# Building a minibinder around a proline on DarP

Let's begin with a proline, a compact ring with no backbone NH, sitting beside a glycine at the start of a helix. It belongs to our target, the dual-action ribosomal maturation protein DarP from Alteromonadaceae.

Here is the target: MNTEPSHEPLLDENGDPIKSKTQLKQEAEDLKKIGGILVDLTPGQLNEIPLDDELIDAIALAQRINKKKDGFRRQLQLIGKLLRSRDMAEIESAINKLRAHHLKSNTHFHLLEELRDKIVDKGDSAIQELLNEHPQLDRQKLRQMQRQAVKQRETEKPPKAAREIFQYLKQNIEE

And here is our starting binder, 63 residues long: QKLSAARRERIFAMYGDQLAALLAQFLEELEDGDDDDDEEAEEILQQLRNVMQDFRRFYYYYA

Everything that follows, structures and outcomes alike, is a prediction from a structural model, plausible but untested.

The proline is DarP's P43. The binder's first helix lies across it and runs on toward the loop at DarP's N66, while the second reaches from DarP's T42 to F109 and F166. Each candidate carries several substitutions, always in the binder, and is compared with the best so far, the working design.

## A21R/Q47S/D54M/Y61H

A21R/Q47S/D54M/Y61H is predicted to be strongly unfavorable for binding DarP. The model cannot place this candidate reliably, so we have only the old contacts. Binder A21 rests against DarP's R64, where another arginine might be repelled, and methionine cannot reproduce binder D54's hydrogen bond to DarP's T42. Either could contribute.

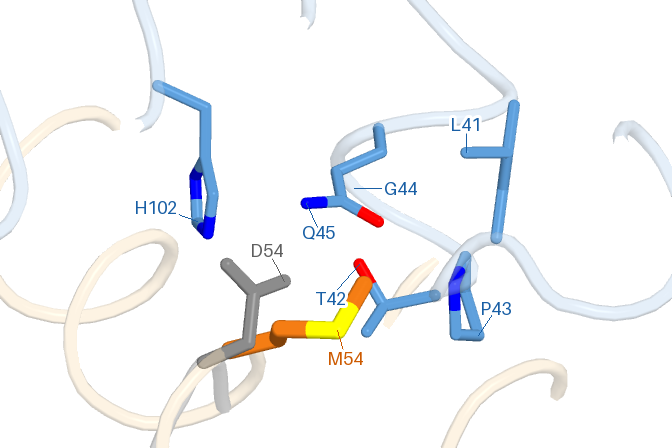
D54M laid onto the earlier pose near DarP's T42 and Q45, with the old side chain gray, the new one orange and target residues blue. In every panel, a dashed line is a polar contact in that particular model; the description keeps to bonds found in a majority of the models.

## Y15W/E28M

Under Y15W/E28M, the modelled interface becomes much weaker, again without a trustworthy pose. On the first helix, Y15 lies over DarP's T42, P43 and G44 and hydrogen-bonds to the glycine's backbone. Tryptophan is bulkier and lacks the hydroxyl, while E28M forfeits a salt bridge to DarP's K69.

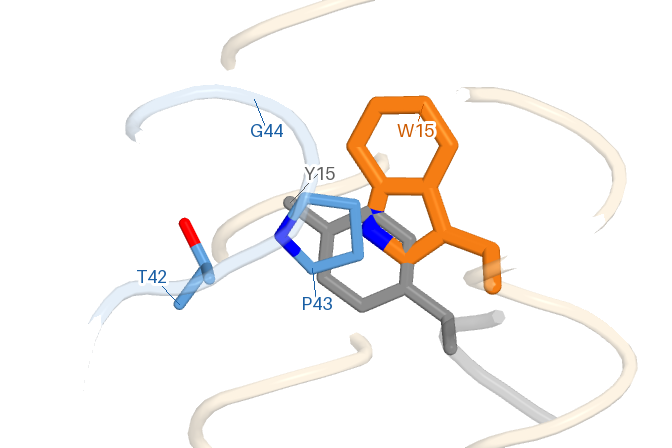
Y15W beside DarP's T42, P43 and G44.

## M14Q/R56Y

Set against the working design, M14Q/R56Y shows inferior predicted binding. Methionine spans DarP's P43 and I56, but glutamine touches only the proline, plausibly a poorer match for this nonpolar patch. On the second helix, R56Y trades a salt bridge with DarP's E113 for contact with F109.

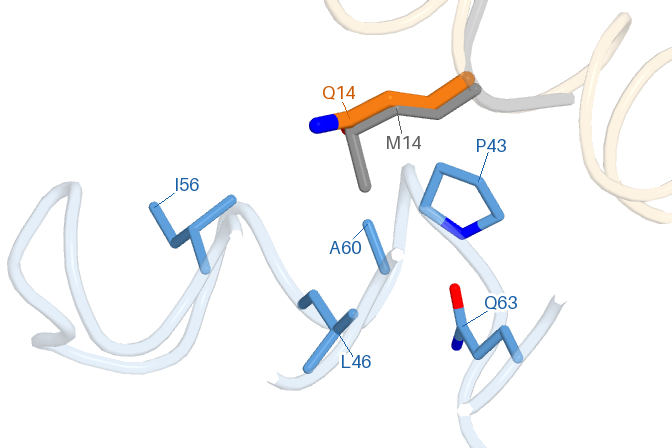
M14Q with DarP's P43, L46 and I56.

## Q18W/N50Y

Q18W/N50Y is a stronger predicted binder than the working design. On the first helix, glutamine touches only DarP's Q63, whereas tryptophan covers L41, P43 and Q63 and hydrogen-bonds to the Q63 backbone. On the second, tyrosine reaches DarP's T42, where asparagine has no lasting contact. Both rings probably bury more surface, though we cannot divide the credit. We carry both forward.

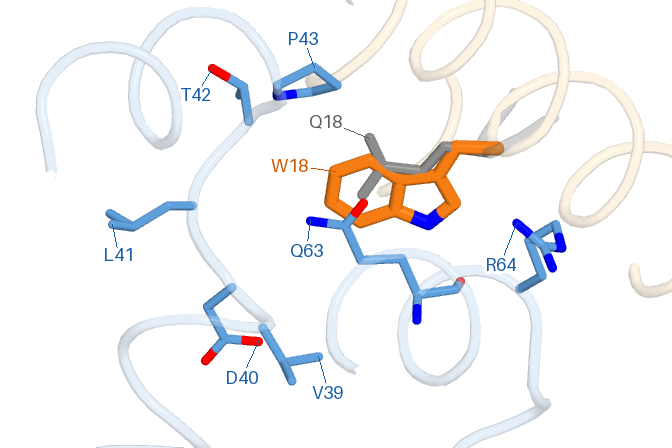
Q18W with DarP's L41, P43 and Q63.

## I11F/Y15Q/Y60F/Y61F

For I11F/Y15Q/Y60F/Y61F, the prediction is strongly unfavorable, and the binder's placement is uncertain. Binder I11 fits against DarP's P43 and N47, where phenylalanine may be too large. Y15Q removes the ring over that proline. The other two substitutions only remove hydroxyls near DarP's F166, so the first helix seems the likelier trouble.

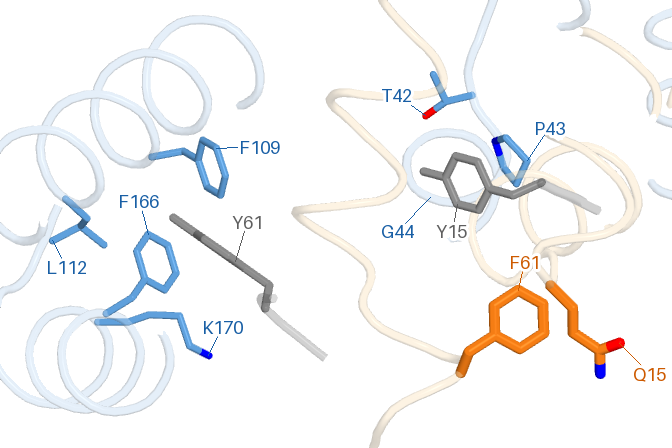
Y61F and Y15Q laid onto the earlier pose, with DarP's P43, G44, F109 and F166.

## Q25F/Y61K

With Q25F/Y61K, we expect a much weaker interface, and no dependable pose emerges. Phenylalanine cannot keep binder Q25's hydrogen bond to DarP's R64 backbone. Binder Y61 leans on DarP's F109, F166 and K170, so a lysine there could face a like charge.

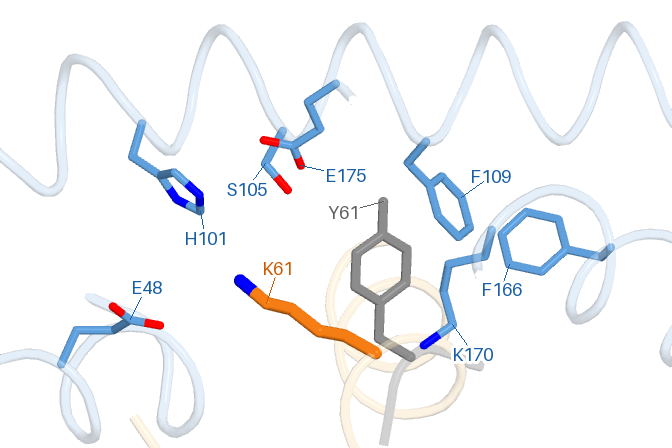
Y61K laid onto the earlier pose, with DarP's F109, F166 and K170.

## I11A/Y15L/A21D/E29H

Beside the working design, I11A/Y15L/A21D/E29H is far inferior in computed binding and has no clear placement. The first two substitutions shrink side chains around DarP's P43, and leucine cannot supply tyrosine's hydrogen bonds. Aspartate might pair with DarP's R64, but nothing confirms that, and binder E29 only grazes DarP's N66.

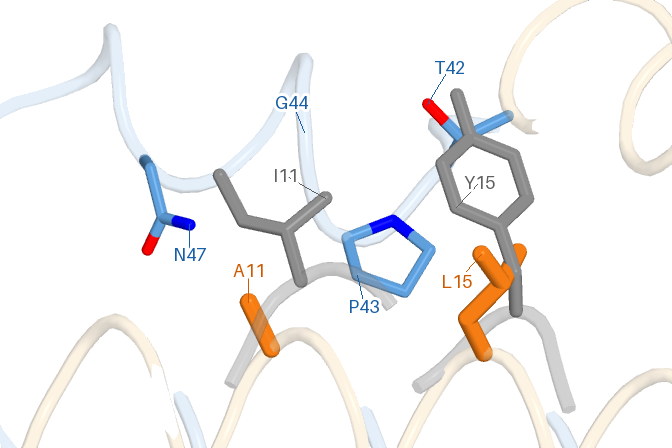
Y15L and I11A with DarP's T42, P43, G44 and N47.

## F58N/A63I

F58N/A63I comes out as a far weaker binder in the model. Phenylalanine on the second helix covers DarP's G44, and asparagine loses that contact, as does binder Y15. Glycine leaves the backbone exposed, so a broad ring plausibly suits it. At the binder's tip, isoleucine loses alanine's faint touch on DarP's R163.

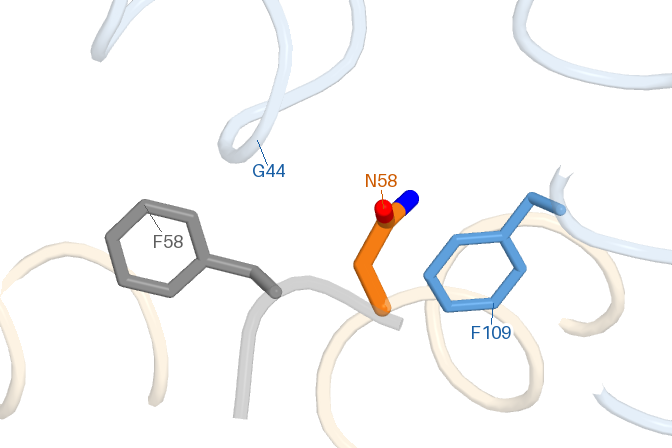
F58N with DarP's G44 and F109.

## Y50E/D54E

Y50E/D54E is computed to be highly unfavorable. Binder position 50 lets go of DarP's T42, and the longer acid at 54 touches that threonine without hydrogen-bonding to it. Binder Y15 also loses its hold on DarP's G44. The geometry here appears exacting, since keeping the charge at 54 is not enough to save this pair.

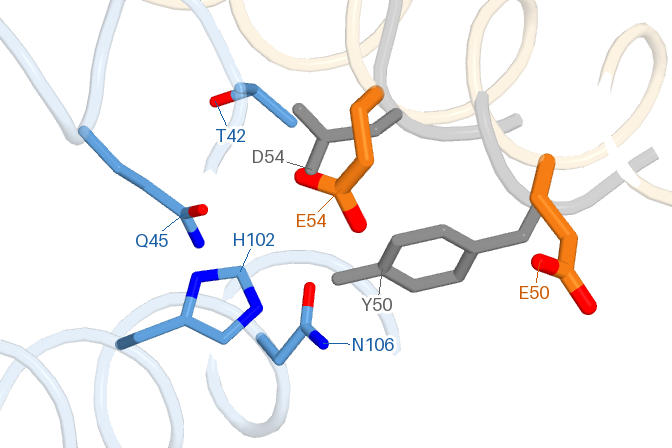
D54E and Y50E with DarP's T42, Q45 and H102.

## W18E/R56E/R57E/Y61K

Under W18E/R56E/R57E/Y61K, the predicted interface weakens and the binder shifts. Glutamate at 18 keeps only DarP's Q63, giving up L41 and P43. The three second-helix positions all disengage, losing contacts with DarP's F109, E113, F166 and K170. New contacts along the first helix apparently fail to compensate.

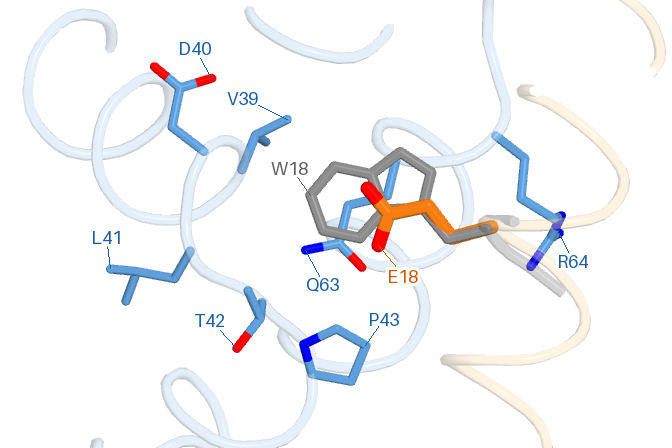
W18E with DarP's L41, P43 and Q63.

## R7L/E29D/Y60A/Y61Q

Compare R7L/E29D/Y60A/Y61Q with the working design, and their predicted binding is about indistinguishable. Yet leucine loses the hydrogen bond to DarP's N47, aspartate drops a marginal contact with N66, and replacing the tyrosines vacates DarP's F109, F166, Q167 and K170. Those contacts evidently contribute less than their appearance suggests. We keep the working design.

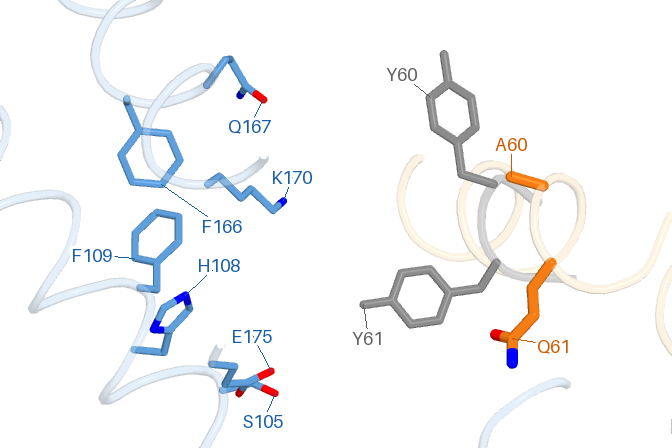
Y61Q and Y60A with DarP's F109, F166, Q167 and K170.

## W18L/Y61E

W18L/Y61E is expected to be a much weaker binder, and its pose is unresolved. Leucine has neither tryptophan's breadth over DarP's L41 and P43 nor its ring NH. Having just seen binder Y61 replaced without apparent cost, we might suspect position 18, although a new charge at 61 could matter too.

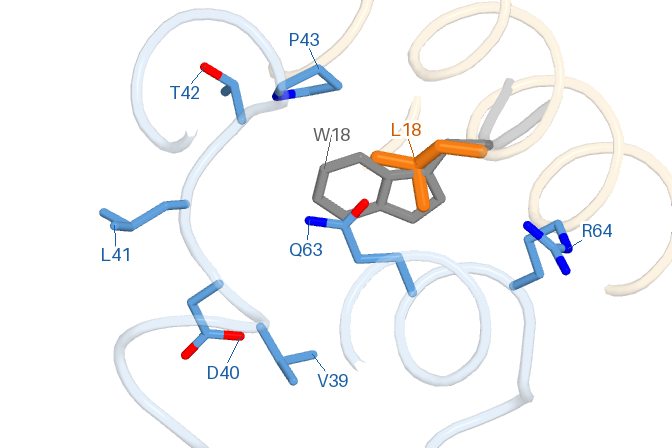
W18L laid onto the earlier pose, with DarP's L41, P43 and Q63.

## Q25N/D54N

The model finds Q25N/D54N strongly unfavorable. Asparagine at 25 still touches DarP's N66 but loses the hydrogen bond to the R64 backbone. At 54, it keeps contact with DarP's T42 but loses that hydrogen bond as well, perhaps because an amide is a weaker acceptor than a carboxylate. Such modest changes only partly explain so large a drop.

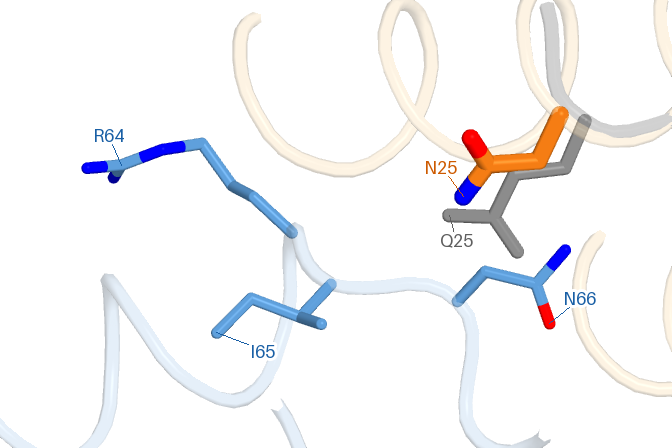
Q25N with DarP's R64, I65 and N66.

## Q25F/E31R/E40D/Q47K

Under Q25F/E31R/E40D/Q47K, the interface is predicted to become stronger. Phenylalanine exchanges glutamine's hydrogen bond for a broader footing on DarP's R64, I65 and N66. Two idle second-helix positions now engage: binder D40 forms a salt bridge with DarP's K68, and binder K47 hydrogen-bonds to the backbone of DarP's own D40. Position 31 stays out of contact.

We carry all four forward, crediting none alone. Notice that Q25F also appears in the Q25F/Y61K candidate, so its companions seem to matter.

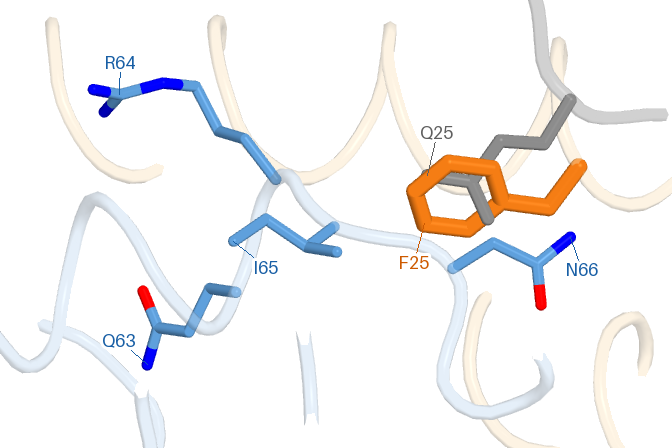
Q25F with DarP's R64, I65 and N66.

## Y15W/W18R

Measured against the new working design in the model, Y15W/W18R binds far less well. Tryptophan at 15 stays on DarP's P43 and G44 but loses T42 and both hydrogen bonds. Arginine at 18 retains only DarP's Q63. Binder F58 also leaves the glycine, suggesting that the whole cluster loosens.

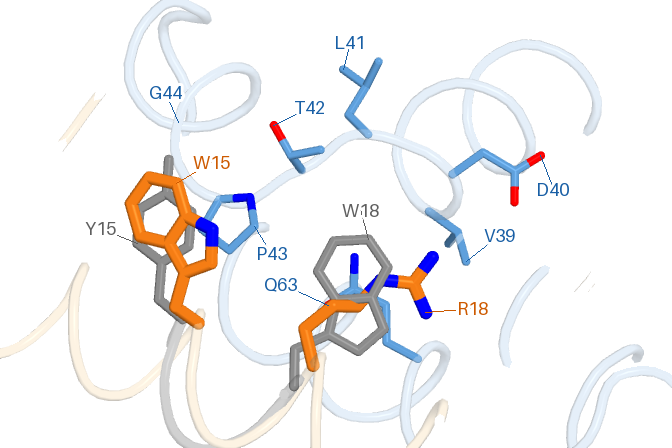
W18R and Y15W with DarP's T42, P43, G44 and Q63.

## F25I/D40W

F25I/D40W is predicted to be a roughly equivalent binder. Isoleucine keeps only DarP's N66, while tryptophan replaces the K68 salt bridge with a hydrogen bond to N66 and contact with K67 and K68. Gains may offset losses, or this loop may simply be tolerant. The working design stands.

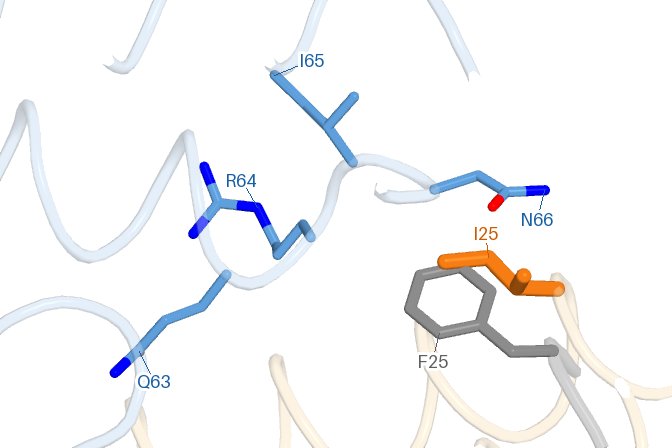
F25I with DarP's R64, I65 and N66.

## What DarP wants from a binder

Our best design carries Q18W/Q25F/E31R/E40D/Q47K/N50Y. Its predicted binding is far better than the start's, and the model is confident in the interface.

Here is its sequence: QKLSAARRERIFAMYGDWLAALLAFFLEELRDGDDDDDEDAEEILQKLRYVMQDFRRFYYYYA

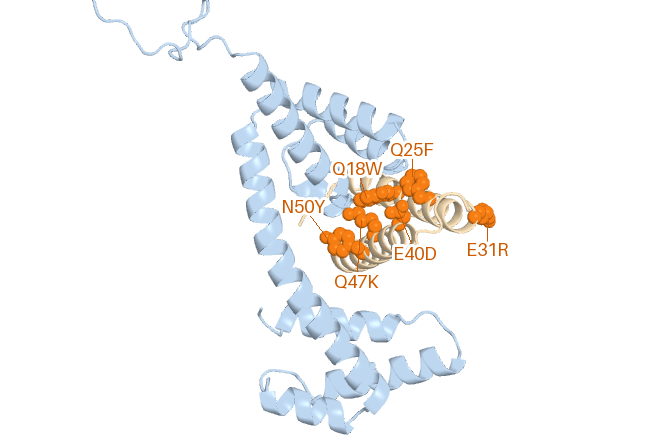
The final complex, with DarP pale blue, the binder pale orange and side chains that differ from the start as orange spheres.

Since substitutions always come in groups, these lessons are inferences. The predictions favor surrounding DarP's L41 to G44 with nonpolar surface and well-placed hydrogen bonds. On the binder's first helix, that means isoleucine at 11, methionine at 14, tyrosine at 15 and tryptophan at 18. On the second, it means tyrosine at 50 and aspartate at 54 against DarP's T42, with phenylalanine at 58 over G44.

Farther out, the predictions favor binder F25 on DarP's R64 to N66, an acid near DarP's K68 and a lysine reaching DarP's D40 backbone, with some latitude at binder positions 25 and 40. Binder R7, Y60 and Y61 look replaceable, at least by some residues.

What the predictions discourage is disturbing the center: replacing the binder's rings at 15, 18, 50 or 58, or swapping its D54 even for a close relative. Every candidate that does so is predicted to bind less well.